Client: A lysine on one helix of my target pairs with acidic side chains of my nanobody. The target is an S-adenosyl-L-methionine-dependent methyltransferase from Liliopsida.

Target sequence: MVWSAENATQAYVRTLEAKNDSTSEPNVAEFISAMAAGNCSRLMIDVCENSAGPTTLALIAAAHQTGGRVICIVPTHDGLRASKATLGELASSVDLIVGDALTLFRSNVDVCSGMPDFVLVDCKMRWSENVFAAARQTMEDNGGKGVAVGYNAMRCHEIDRTELLPIGGGLRVTRVAEKTTRGRSKWVIKVDEYTGEEHVYRITAPRILGLGSDPI

Starting nanobody: QVQLVESGGGLVQTGGSLRLSCAASGRTSIIKTMGWFRQAPGKEREFVSSIILRYGTTFYANSVKGRFTISRDNAKNTVYLQMNSLKAEDTAVYYCAADKVRLLNARDPDVWDYWGQGTQVTVSS

Here is the predicted structure of the unmutated complex.
Amino acid sequence: MVWSAENATQAYVRTLEAKNDSTSEPNVAEFISAMAAGNCSRLMIDVCENSAGPTTLALIAAAHQTGGRVICIVPTHDGLRASKATLGELASSVDLIVGDALTLFRSNVDVCSGMPDFVLVDCKMRWSENVFAAARQTMEDNGGKGVAVGYNAMRCHEIDRTELLPIGGGLRVTRVAEKTTRGRSKWVIKVDEYTGEEHVYRITAPRILGLGSDPI
Amino acid sequence: QVQLVESGGGLVQTGGSLRLSCAASGRTSIIKTMGWFRQAPGKEREFVSSIILRYGTTFYANSVKGRFTISRDNAKNTVYLQMNSLKAEDTAVYYCAADKVRLLNARDPDVWDYWGQGTQVTVSS
């Protein structure tokens, strides 16, 4: 996965513009948008507690930069109607599905069409840990790469605090490894042309310029 | 403002085939999903099939899988329902539905904003 600083920046700015009410405080939606766009995400899923909101707008902005698709999962038909109202004309930029997120991921029916590479879960939702785990498993089972993000993560009692970014209500970020090794490093042998001596070098992953890269 | 007009209904014998058409007119550029529901006398309207117009992705009720095929002609703003191997249980008024959102497998009629007038399909023994 190749990081795009331009996509990240443009998605961040577009998210700020789309939210109508800028706050004086850091907002997790802009950060989520930058992560999704910077990772060049092609199929993004927003698992909503109730209905589409600022995180959905963030993924729409990222999709504008990447040309990707956004799927929004809401639990009820009331949530679907509210999402259509909240999104207004932007509703044409998302695919909406009503259902239990855990069931949808485990059945691999409609949600996994196109192999998601960015999944966003509201940790305020009931069973959010199970949903987060199922999302990660879906991406791993497809042999793909991607990022799973939990927001409002300060509400989760089971999260290792070292995985938690202190932005908004807390962000939990987990990178799903590619089939090809994208580990933090790989080993390269280089021969010194003057002495013939072999030197083993460790090449580390690219340094993070954004908050959402390799740190987790 | 979107209007949906169904056609192609009628009387057919068990085992026969029919092809329904639904033509959309008006502000058709806003329509992202189209589909078919049906209502037998005394029953609630039930999902039959739907299609995401841009991608061609299709969804079917279990009762019609393998027998019915939904298709689209985006140039004509029209969707079709090819109904094969018809059974008496398929007798119903068939309604075209549409929505401005890409609805993935939305089977509840209450989430669809636009409806046609319906066309009668009668399958005789």

Consultant: That lysine is K84, numbering sequentially along each chain, and it forms salt bridges with the nanobody's D99 and D113. Nearby, CDR3 residues R102 and L104 hydrogen-bond backbone to backbone with L96 on a target strand. All the structures and effects here come from modelling, without experimental testing.

Client: What does V101P do in the first round?

Consultant: Predicted affinity rises sharply, and this becomes the working design. The valine in CDR3 rests against target K84 and L96; proline keeps both and reaches A91. The binder's R102 adds a backbone hydrogen bond with V94, while its R27 and K100 gain salt bridges to E89. Proline restricts the backbone, so it may hold the loop in a shape that suits the site.

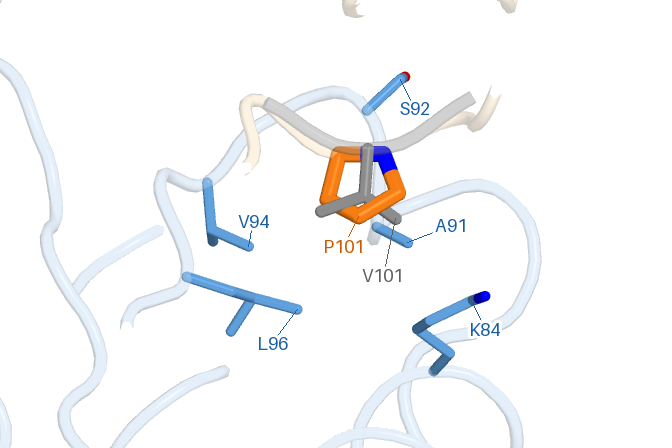
V101P beside target K84, A91 and L96, with the old side chain gray, the new one orange and target residues blue. The close-ups each come from a single predicted structure, whose polar contacts are dashed; the description keeps to bonds found in a majority of the models.

Client: Next, R102K+D110N+V111F?

Consultant: These are expected to reduce affinity greatly, so the working design stands. R102 pairs with target D95, the binder's D110 grazes R81, and its V111 lies against H77 and L80. The variant has no reliable placement, so its contacts are unknown. Phenylalanine might crowd the helix, but no mutation can be singled out.

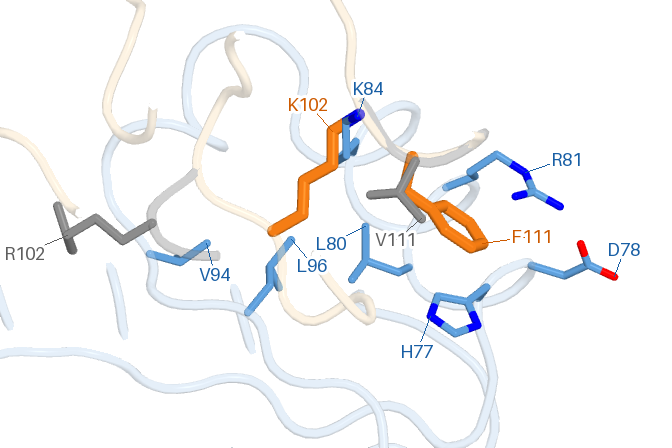
R102K and V111F laid onto the earlier pose, near target H77, L80, K84 and L96.

Client: What about Y55W+R102K+L104W?

Consultant: Predicted affinity falls steeply, and none is kept. Y55 in CDR2 only brushes target R69, whereas L104 sits against D95 and I97. The model cannot place this variant with confidence. Tryptophan may be too bulky beside the strand, though R102K is also common to this round and the previous one.

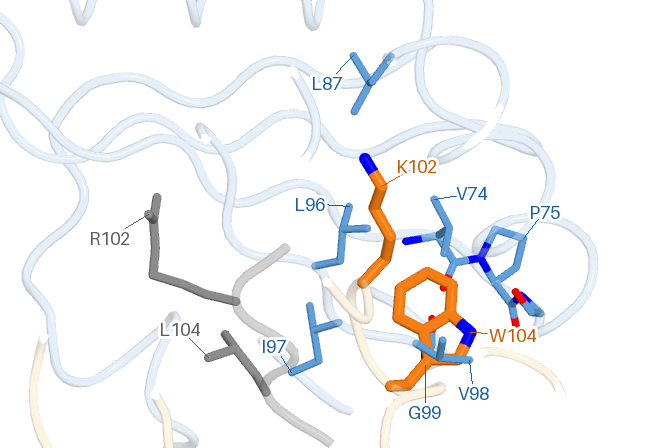
L104W and R102K overlaid on the earlier pose, with target L96, I97 and V98.

Client: And Y55D+D99S+L103Q?

Consultant: A large fall in predicted affinity rules them out. Serine cannot replace D99's salt bridge to target K84, and glutamine puts a polar group where L103 meets the hydrophobic L80. Either could matter, as could the new charge in CDR2, but no dependable pose emerges.

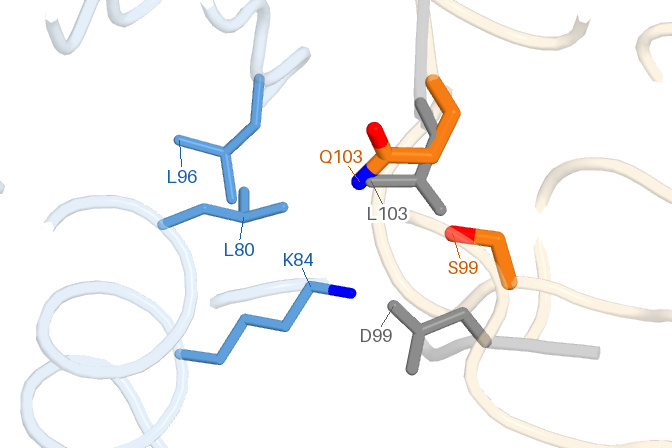
L103Q and D99S with target L80, K84 and L96.

Client: How does D108W+D110E+D113E fare?

Consultant: It is expected to reduce affinity substantially and is set aside. Tryptophan keeps D108's contact with target H77 and adds V98, while E110 only skims H77 and R81. E113 loses the aspartate's salt bridge to K84. The binder shifts, giving up its bridges to E89 and R102's hydrogen bond to the S92 backbone. Keeping a charge evidently need not keep its pairing.

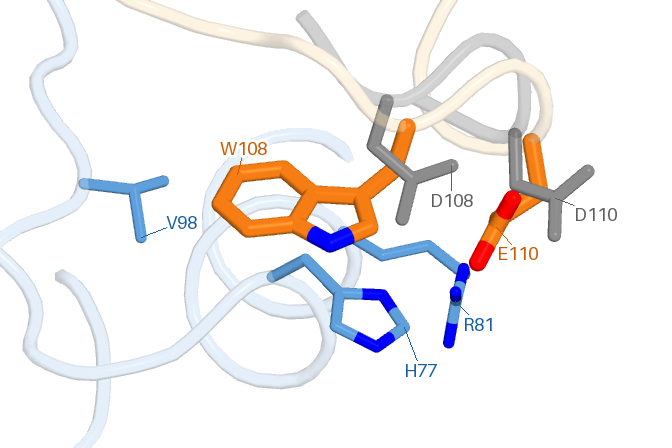
D108W and D110E near target H77, R81 and V98.

Client: What happens with T57S alone?

Consultant: Predicted affinity falls a long way, leaving the working design unchanged. T57 in CDR2 has no lasting contact with the target, yet the serine variant cannot be placed reliably. The contacts do not explain this.

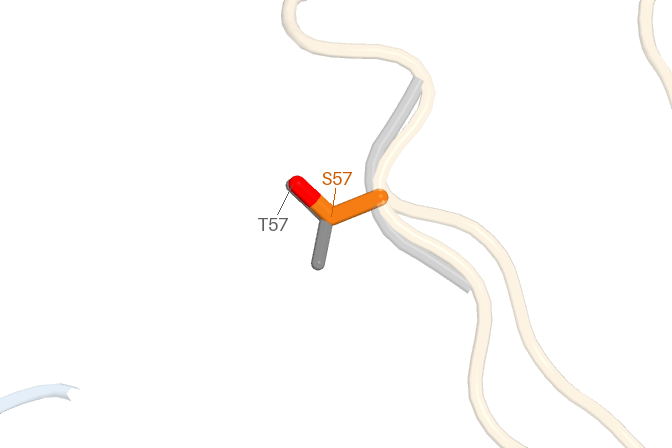
T57S laid onto the earlier pose, with no target residue close enough to draw.

Client: And L104M+N105T+D113E?

Consultant: This set is dropped, because predicted affinity falls heavily. L104 and N105 both lie against target I97, N105 hydrogen-bonds to the V98 backbone, and D113 pairs with K84. The variant's position is uncertain. Its mutations touch both the strand and helix anchors, so either could be disturbed.

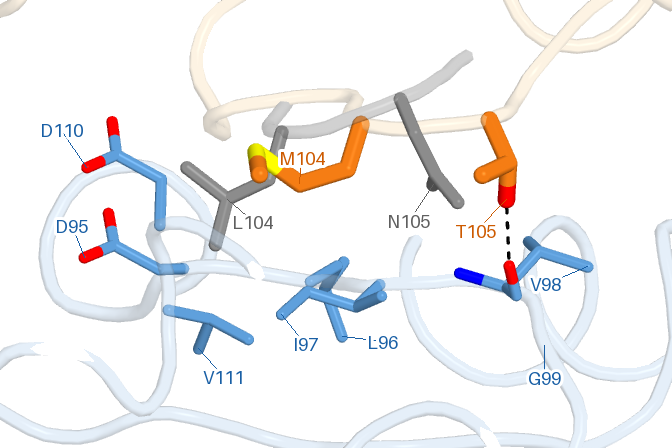
L104M and N105T along target D95, L96, I97 and V98.

Client: What about L104I by itself?

Consultant: It is expected to reduce affinity severely and is not kept. The leucine meets target D95 and I97 and bonds to L96 through its backbone; with isoleucine, no trustworthy pose appears. Isoleucine branches closer to the backbone, which may fit poorly in the loop as it stands.

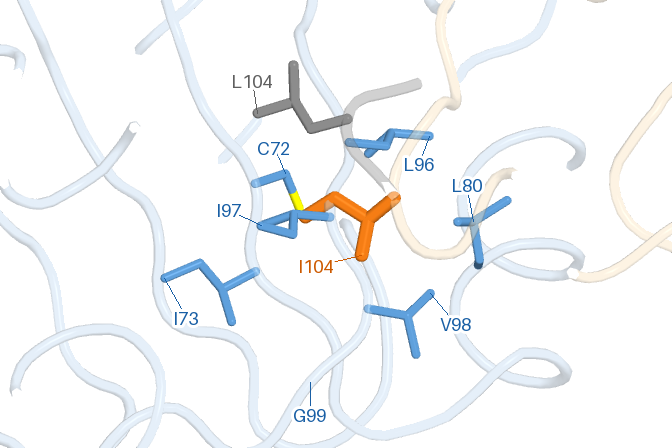
L104I overlaid on the earlier pose, near target I73, L96, I97 and V98.

Client: How about D99P+L103F+D108F?

Consultant: Predicted affinity falls markedly, so the working design still carries only V101P. Proline removes D99's charge beside target K84, and aromatic rings replace the side chains touching L80 and H77. Lost charge pairing or crowding is plausible, but the variant's placement is too unsure to tell.

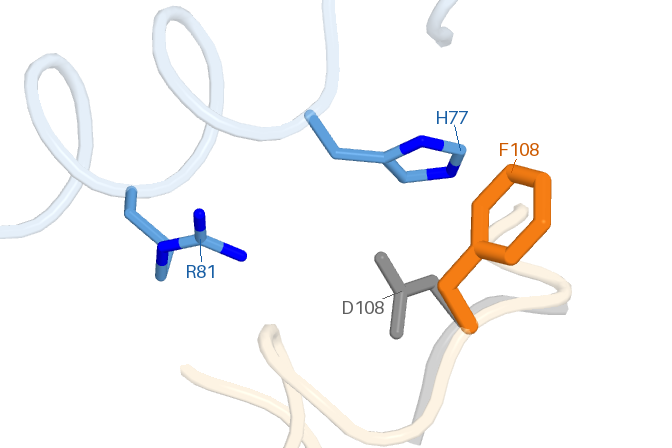
D108F laid onto the earlier pose beside target H77 and R81.

Client: What does T57S+R102G+L104I give?

Consultant: Predicted affinity rises, and all three mutations join the working design. Glycine gives up R102's salt bridge to target D95 and its hydrogen bonds to S92 and S93, but retains the backbone bonds with V94 and L96. I104 keeps the leucine's contacts and adds I71. S57 still has no lasting partner, and the binder's N105 loses its contacts with I97 and V98.

T57S and L104I each lower predicted affinity alone, so context matters. Glycine's flexibility may let isoleucine settle against the strand, although R102G is never tried separately.

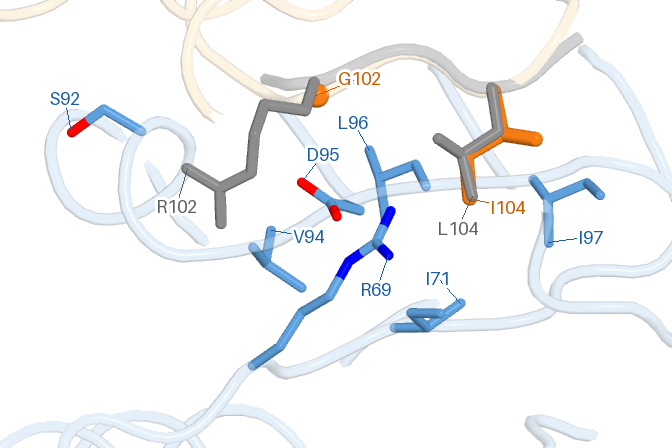
L104I and R102G with target I71, V94, D95, L96 and I97.

Client: And T33S+I52T+D108E on top of that?

Consultant: They are expected to enhance affinity and are carried forward. Position 33 in CDR1 has no sustained target contact either way, T52 loses the isoleucine's faint touch on R69, and E108 rests on H77 as the aspartate does. The gains lie elsewhere: S57 hydrogen-bonds to the target's R69 and D110, and L103 reaches L96. Smaller side chains may let CDR2 sit closer, but the credit belongs to the set.

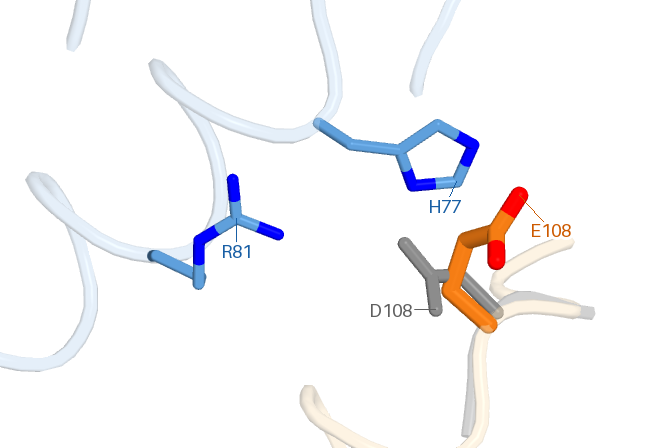
D108E beside target H77 and R81.

Client: What of P101F+G102A+D110G?

Consultant: Predicted affinity falls, and the working design stays. Phenylalanine adds target L87 and G88 to proline's contacts. Alanine touches D95 but lacks glycine's backbone bond with V94, and G110 loses the salt bridge that the binder's D110 by now makes with R81. Binder residues R107 and E108 gain hydrogen bonds to H77, and E108 pairs with R81. However, the bridges to E89 and S57's bond to target D110 disappear, and those losses seem to outweigh the gains.

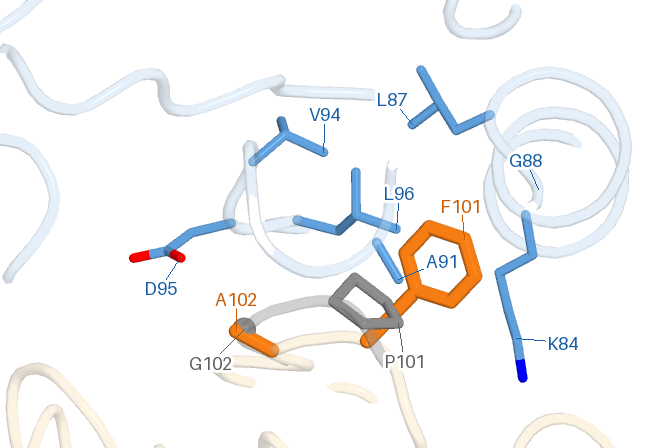
P101F and G102A among target K84, L87, G88, A91, V94 and L96.

Client: And K32Q+Y55S+L103F?

Consultant: A steep fall in predicted affinity means these are left behind. In the working design, K32 touches target S92, Y55 lies against R69, and L103 nestles by L80 and L96. The variant finds no convincing position. Serine removes an aromatic surface and phenylalanine may overfill the leucine's space, but their effects cannot be separated.

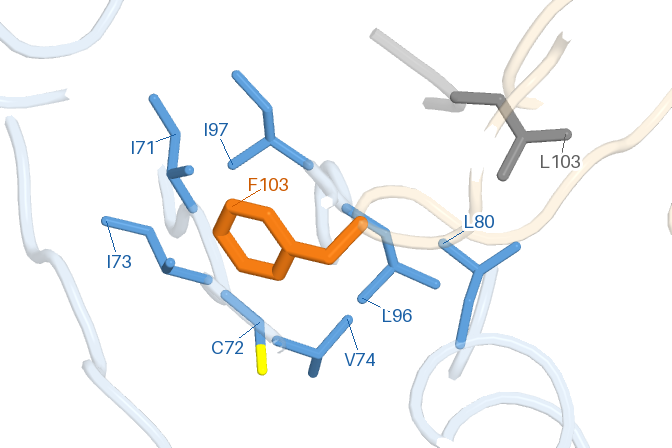
L103F overlaid on the earlier pose, near target I73, L80 and L96.

Client: What does P101V+G102Q+E108D do?

Consultant: It is expected to reduce affinity considerably and is not adopted. Valine lacks proline's contact with target K84. Glutamine hydrogen-bonds to D95, but the backbone bond with V94 goes. D108 stays on H77 and pairs with R81, yet sits near the like-charged D78. CDR3 gains backbone bonds with V98 and H77, while the binder's R27, K32 and S57 let go of E89, S92 and R69. The loop may be reseating at the expense of CDR1 and CDR2.

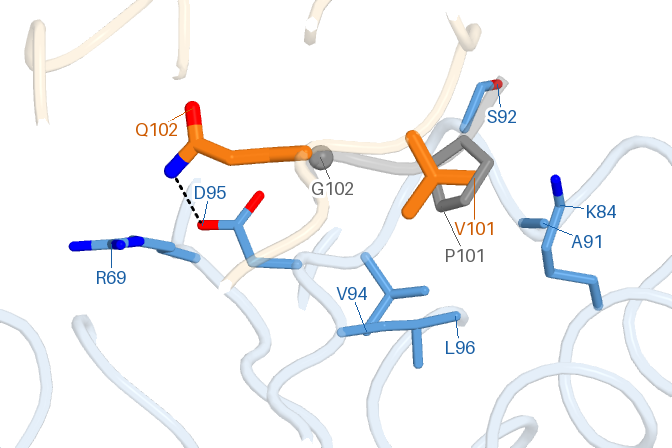
P101V and G102Q with target K84, A91, V94, D95 and L96.

Client: And R27S+P101L+N105H?

Consultant: Predicted affinity falls sharply, so these are discarded. Serine cannot form R27's salt bridge with target E89, and leucine lacks proline's backbone constraint. Histidine replaces N105, which in the working design again touches I97 and bonds to V98. With the pose unresolved, any of them could be responsible.

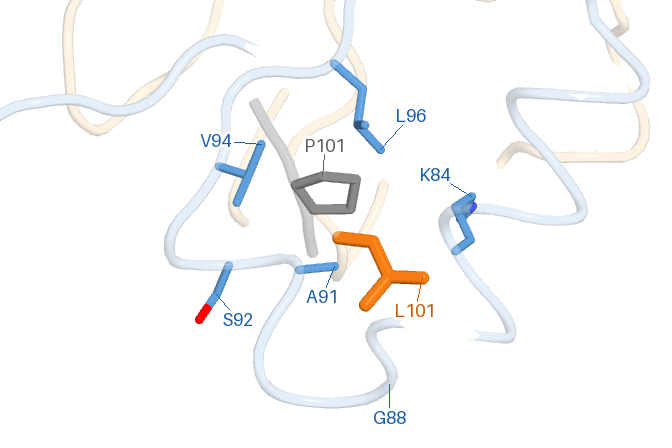
P101L near target K84, G88, A91 and L96.

Client: Which design comes out best overall?

Consultant: The one carrying T33S+I52T+T57S+V101P+R102G+L104I+D108E. Its predicted affinity is far above the starting nanobody's, and its interface is modelled with confidence.

Final sequence: QVQLVESGGGLVQTGGSLRLSCAASGRTSIIKSMGWFRQAPGKEREFVSSITLRYGSTFYANSVKGRFTISRDNAKNTVYLQMNSLKAEDTAVYYCAADKPGLINAREPDVWDYWGQGTQVTVSS

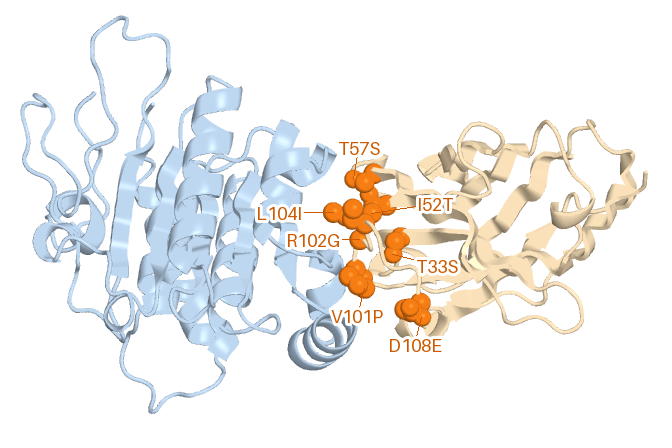
The whole final complex, with the target pale blue, the binder pale orange and side chains that differ from the start as orange spheres.

Client: So what does this target want from a binder?

Consultant: The predictions favor a CDR3 whose backbone pairs with the target at V94 and L96. Proline at binder position 101, against K84, A91 and L96, has the clearest support. Glycine at 102 works together with isoleucine at 104 and serine at 57. Aliphatic side chains at 103, 104 and 111 cover target L80, L96, I71 and I97, while N105 bonds to V98.

Around that core, the favored design matches charges: binder D99 and D113 with K84, binder D110 with R81, and R27 and K100 with E89. Its E108 rests on H77, and in CDR2, Y55 and S57 engage R69.

The predictions argue against adding large aromatics to CDR3, replacing P101 or disturbing the salt bridges to K84 and E89, though that evidence comes largely from combined mutations. Even conservative swaps need judging in context, since their modelled effect can depend on what changes with them.